Side-chain requirements of a minibinder directed at FabG

The target was FabG from a Bacillota bacterium, the 3-oxoacyl-[acyl-carrier-protein] reductase of fatty acid synthesis. Its binding site comprised an isoleucine-rich strand, the preceding loop and a neighbouring, largely hydrophobic helical surface.

The target sequence, possibly a single domain, was: MLPEHSGKIINISSIWGLVGSANEVHYSTSKAAIIGMTKALAKELGPSNIQVNAIAPGVIETDMMKDMDSETIEMLKYETPLMRIGKPIDIAKCALFLASDGGDFITGQVISSNGGFIIN

The starting minibinder, of 63 residues, was: PNNYLKALATLSPDDHRLIRRIIDLHLENGVTAPIIYRPADGTVYIFDIDAETGEVRARRRPN

All structures and binding outcomes were predictions, unsupported by experimental measurement. Initially, the binder's first strand paired through Ile36 and Arg38 with the backbone of target Ile10 and Lys8. Its second helix laid Leu18, Leu25 and His26 against hydrophobic residues, while Asp15 hydrogen-bonded to target His5 and Arg21 formed a salt bridge with target Glu44. Each step modified the best design so far, termed the reference.

The first step examined Asp14His, Ala33Ile, Ile36Ala and Ala40Leu, which greatly diminished predicted binding. The binder could not be placed reliably, so no new contacts could be assessed. Truncating Ile36, previously against target Ile10 and Ile12, may have contributed.

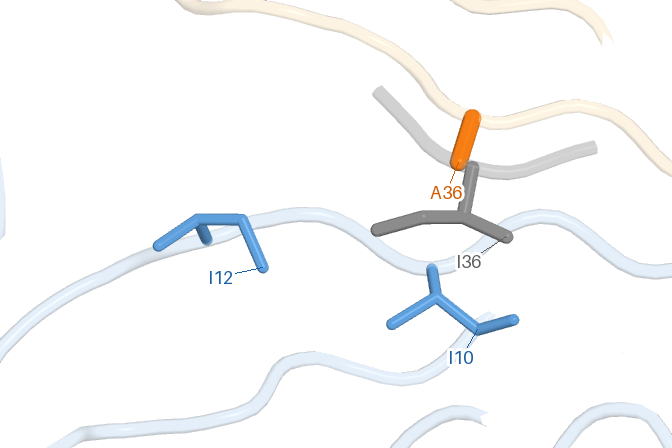
Ile36Ala is shown with target Ile10 and Ile12, with the old side chain gray, the new one orange and target residues blue. Only one of the repeated predictions is pictured each time, with dashes for its possible hydrogen bonds; the description keeps to bonds found in a majority of the models.

Once Leu25Lys, Val31Ala, Arg38Tyr and Ala40Leu were introduced, binding was expected to decrease sharply. Again no dependable complex emerged. A charge replaced the leucine that had met target Met37, and the valine beside target Ser30 and Ile34 was shortened, plausibly disrupting hydrophobic packing.

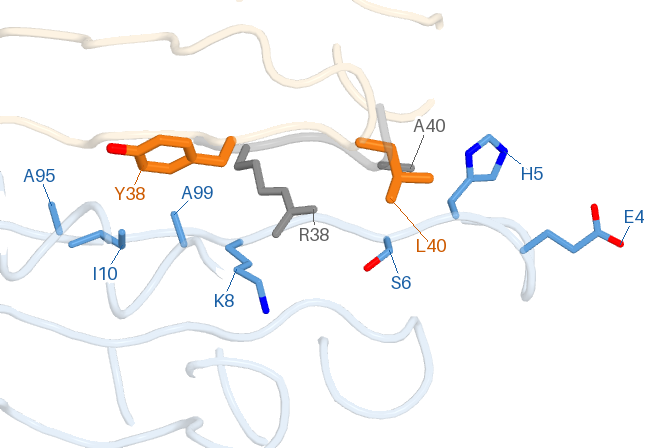
Arg38Tyr and Ala40Leu are shown with target Glu4, His5, Ser6, Lys8, Ile10 and Ala99.

The Asn29Gly and Arg38Ser variant was predicted to bind less tightly than the reference. Gly29 relinquished contacts with target Ser30 and Ala33. Ser38 retained backbone pairing with target Lys8 but reached neither Ala99 nor Asp101, the arginine's salt-bridge partner. The two effects could not be separated.

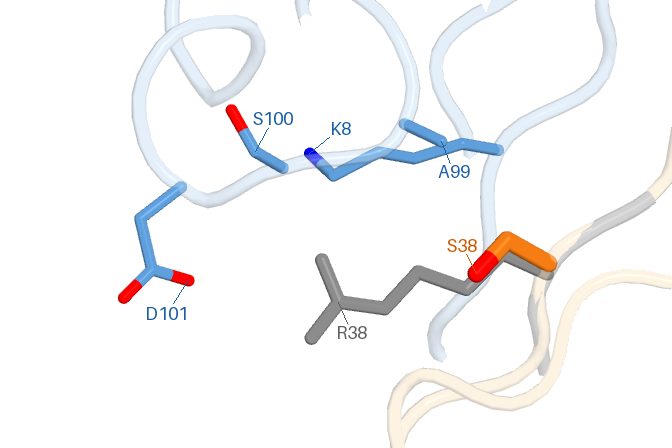
Arg38Ser is shown with target Lys8, Ala99, Ser100 and Asp101.

Next considered were Asp15Glu, Asn29His, Pro34Phe and Arg38Tyr, which lowered computed affinity. Glu15 and His29 made no lasting contacts, and the binder helix lost packing against target Ile9 and Met37. These losses apparently outweighed a new backbone hydrogen bond from Phe34 to target Ile12 and the contact of Tyr38 with target Ile10.

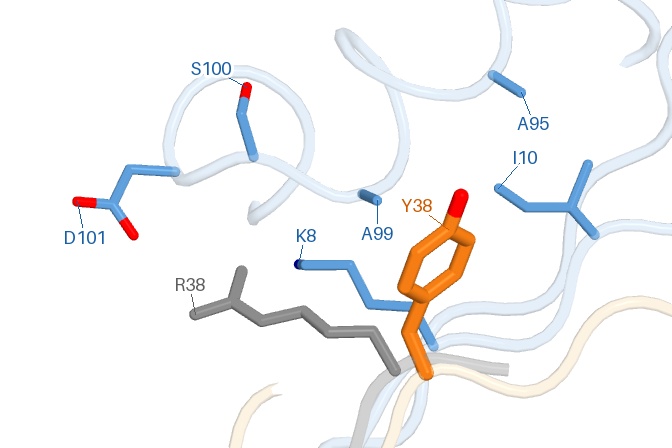
Arg38Tyr is shown with target Lys8, Ile10, Ala99 and Asp101.

The fifth step examined Val31Ile and Pro34Lys, which enhanced predicted binding and were carried forward in a new reference. The larger Ile31 rested on target Ala33 and Ile34, where valine had met Ser30 and Ile34. Lys34 preserved packing against target Ile12 and added a backbone hydrogen bond to it. Proline lacks an amide hydrogen, so its removal plausibly extended strand pairing, although neither substitution was tested alone.

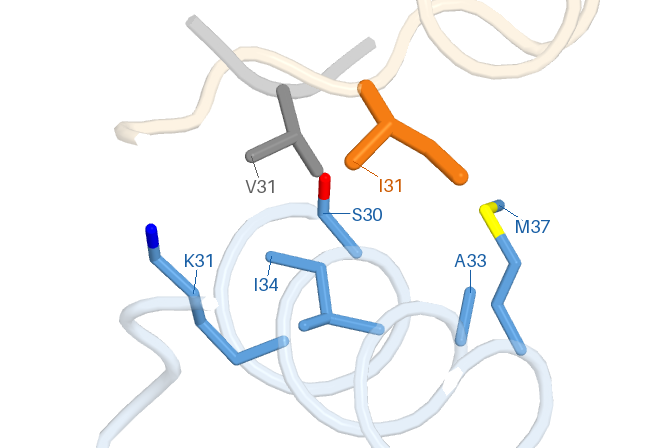
Val31Ile is shown with target Ser30, Lys31, Ala33, Ile34 and Met37.

With Asp15Glu, Leu18Tyr, Arg21Trp and Ala40Ser, binding was expected to fall far below the new reference. Glu15 lost the hydrogen bond to target His5, and Tyr18 only grazed target Leu45. Trp21 lay against target Leu41 and Glu44 but could not form a salt bridge. A backbone bond from Ser40 to target Ser6 evidently did not compensate.

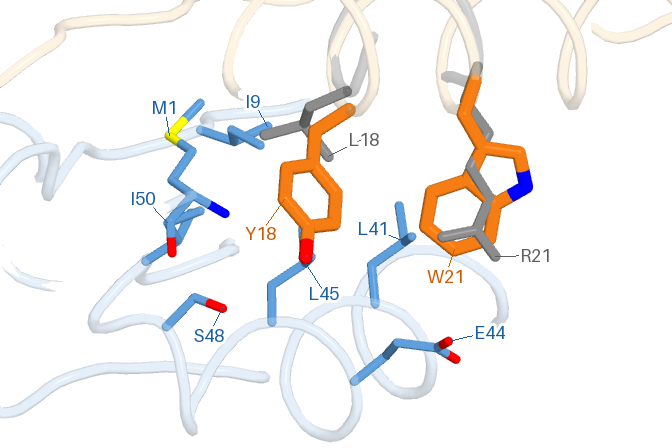
Leu18Tyr and Arg21Trp are shown with target Ile9, Leu41, Glu44, Leu45 and Ile50.

The Leu18Phe, Leu25Ile, Ile36Val and Arg38Tyr variant was predicted to bind much less tightly. The binder shifted, and Phe18 met target Ile9 and Ile50 instead of Leu45, while Ile25 stayed on target Met37. The shorter Val36 no longer packed against target Ile10; Tyr38 reached that residue but lost the hydrogen bond to target Ala99.

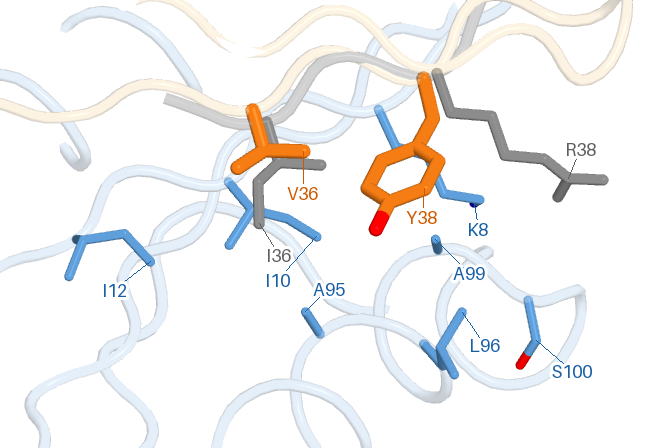
Arg38Tyr and Ile36Val are shown with target Lys8, Ile10, Ile12, Ala95 and Ala99.

In the case of Thr32Trp and Ile36Gly, computed affinity was greatly lowered. Trp32 remained as peripheral as the threonine, whereas Gly36 kept its backbone bond to target Ile10 but lost the accompanying packing. Glycine also favors strands poorly, making it the likelier cause.

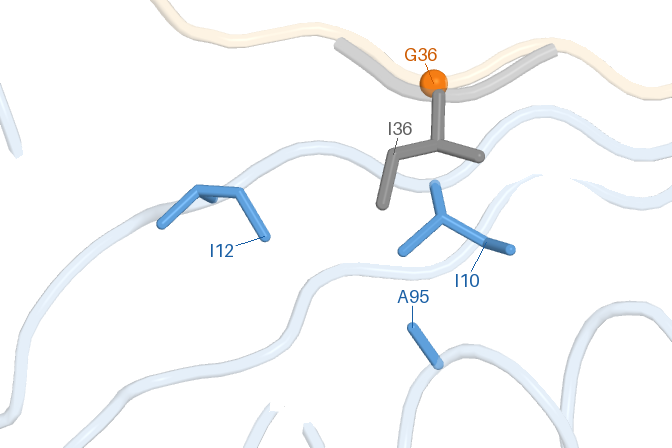
Ile36Gly is shown with target Ile10, Ile12 and Ala95.

The ninth step examined Leu18His, Lys34Arg, Tyr37Leu and Ala40Leu, which diminished predicted binding. The binder docked differently, with Arg34 pairing with target Ile10 instead of Ile12. The more polar His18 left target Leu45, and Leu37 did not reproduce the tyrosine's packing across target Gly7, Lys8 and Ile9.

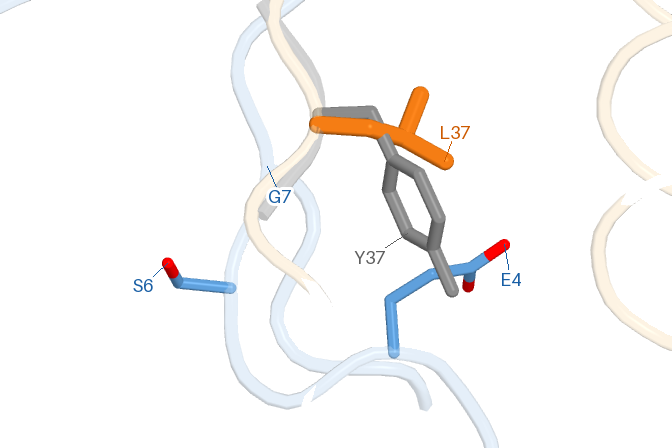
Tyr37Leu is shown with target Glu4, Ser6 and Gly7, with the old binder superimposed on the new pose.

Once Lys34Phe and Ala40Asp were introduced, binding was expected to decrease steeply. The contacts did not explain this: Phe34 preserved both interactions with target Ile12, and Asp40 engaged target Ser6 more closely than alanine had.

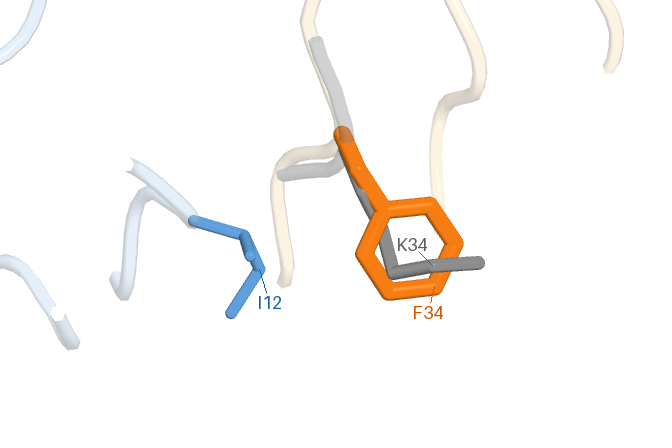
Lys34Phe is shown with target Ile12.

The Asp14Tyr and Ile36Pro variant was predicted to bind far more weakly than the reference. Tyr14 stayed marginal, but the binder adopted another arrangement, with Pro36 bonded to target Lys8 instead of Ile10. Proline's inability to donate a backbone hydrogen bond probably disrupted the original pairing.

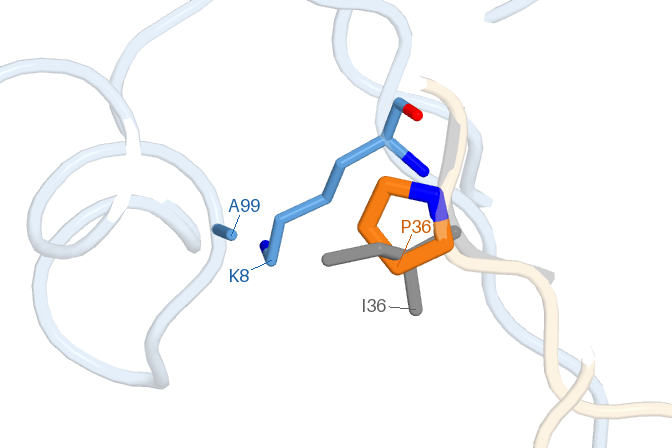
Ile36Pro is shown with target Lys8 and Ala99, with the old binder superimposed on the new pose.

Next considered were Leu18Ile and Arg21Leu, which lowered modelled affinity. Both the packing against target Leu45 and the salt bridge to target Glu44 disappeared, and the binder settled differently, suggesting that these contacts helped position its helix.

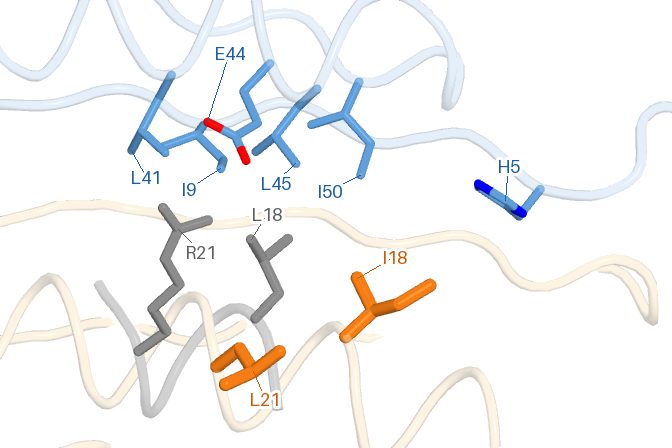
Leu18Ile and Arg21Leu are shown with target His5, Ile9, Leu41, Glu44, Leu45 and Ile50.

The thirteenth step examined Asp15Glu, Arg21Tyr, Ile31Met and Lys34Arg, which diminished predicted binding. Met31 additionally reached target Met37, and Arg34 maintained the contacts with target Ile12. However, Glu15 and Tyr21 forfeited the polar interactions with target His5 and Glu44, and binder Ile36 and Tyr37 lost packing, which together may have outweighed the gain.

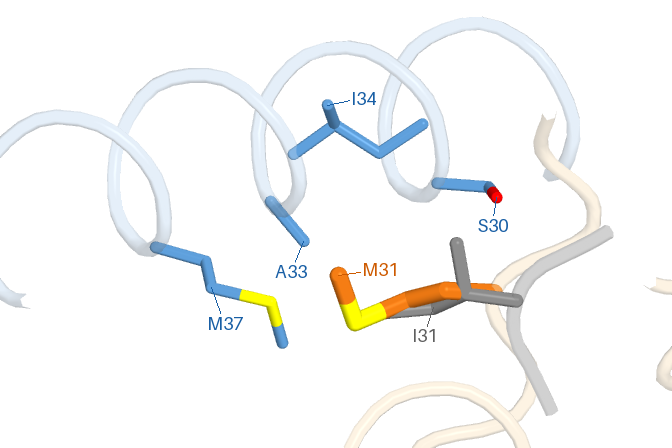
Ile31Met is shown with target Ser30, Ala33, Ile34 and Met37.

With Lys34Val, Ile36Arg, Tyr37His and Ala40Lys, binding was expected to decrease. The strand slipped by two residues, pairing Val34 with target Ile10 and Arg36 with target Lys8. His37 moved to target His5 and Ser6, and Lys40 formed a salt bridge with target Glu4, but these contacts seemingly did not replace the original packing.

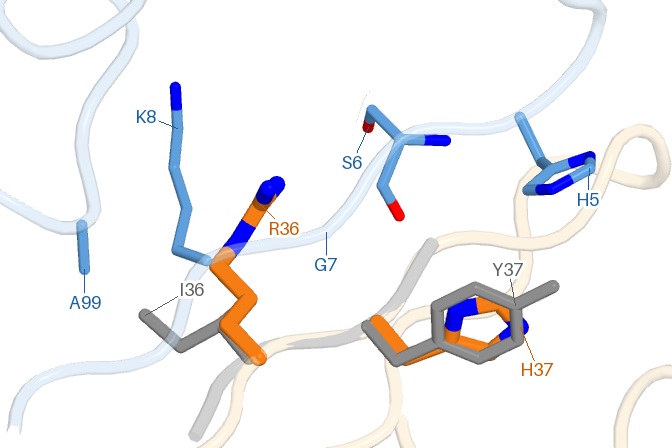
Ile36Arg and Tyr37His are shown with target His5 to Lys8 and Ala99, with the old binder superimposed on the new pose.

The Leu18Thr, Thr32Met, Ile35Ser and Arg38Ser variant was predicted to bind about as well as the reference, which was retained. Thr18 exchanged target Leu45 for Ile9, and Ser38 lost target Ala99 while preserving strand pairing. A new hydrogen bond from Ser35 to target Asn11 may have helped offset the losses.

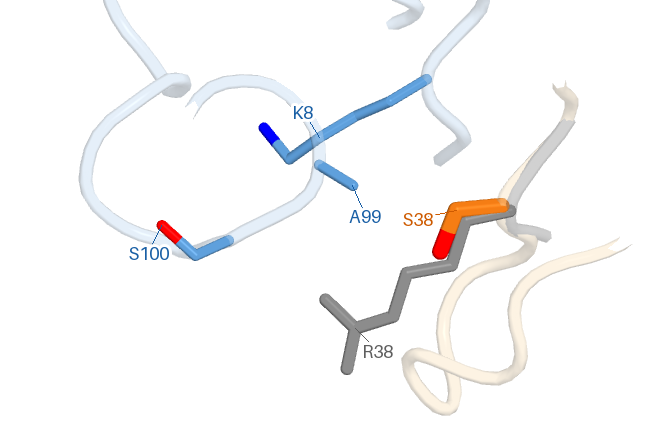
Arg38Ser is shown with target Lys8, Ala99 and Ser100.

Next considered were His26Tyr, Ala33Gly, Arg38Lys and Arg59Glu, which raised computed affinity and were all adopted. Whereas histidine had packed only against target Met37, Tyr26 also covered target Ile34 and hydrogen-bonded to target Asn11, its ring and hydroxyl suiting this mixed surface. Lys38 reproduced the arginine's contacts, Gly33 gave up packing against target Ile34, and position 59 remained outside the interface. Binder Leu18 regained target Ile9, while Ile36 lost its side-chain contact with target Ile10. Tyr26 was the most plausible contributor, although it was never isolated.

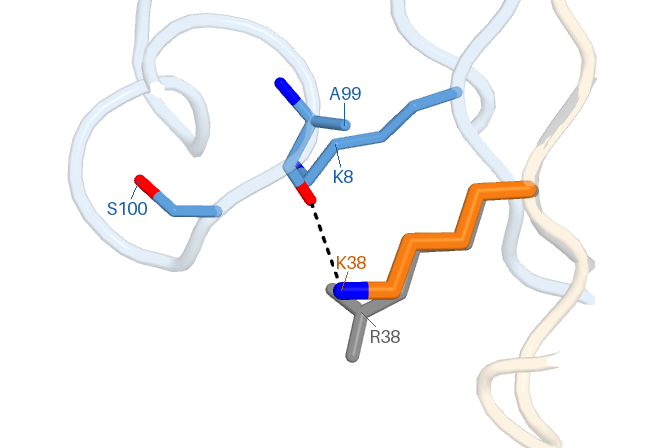
Arg38Lys is shown with target Lys8, Ala99 and Ser100.

The best design thus carried His26Tyr, Val31Ile, Ala33Gly, Pro34Lys, Arg38Lys and Arg59Glu. It was predicted to bind far better than the starting minibinder, with a confidently modelled interface.

Its sequence was: PNNYLKALATLSPDDHRLIRRIIDLYLENGITGKIIYKPADGTVYIFDIDAETGEVRAERRPN

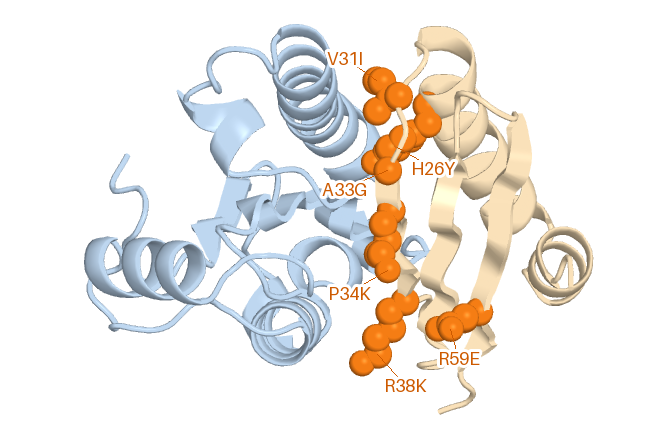
The final complex is shown with the target pale blue, the binder pale orange and side chains differing from the start as orange spheres.

Overall, the predictions favored a binder strand paired through positions 34, 36 and 38 with target Ile12, Ile10 and Lys8. The preferred strand had a backbone hydrogen-bond donor at 34, here lysine, followed by Ile36, Tyr37 and a long basic residue at 38 reaching target Ala99, although serine there was tolerated in one combination. Against the target's helical surface, the predictions favored aliphatic residues at binder positions 18, 22, 25 and 31, with Tyr26 linking that surface to target Asn11. Binder Asp15 and Arg21 supplied polar anchors to target His5 and Glu44.

The predictions disfavored every combination that replaced binder Asp15, Arg21, Ile36, Tyr37 or Ala40, placed an aromatic residue at 18 or 38, or displaced the strand register. Because substitutions were always made in groups, these preferences remained inferences for any single position.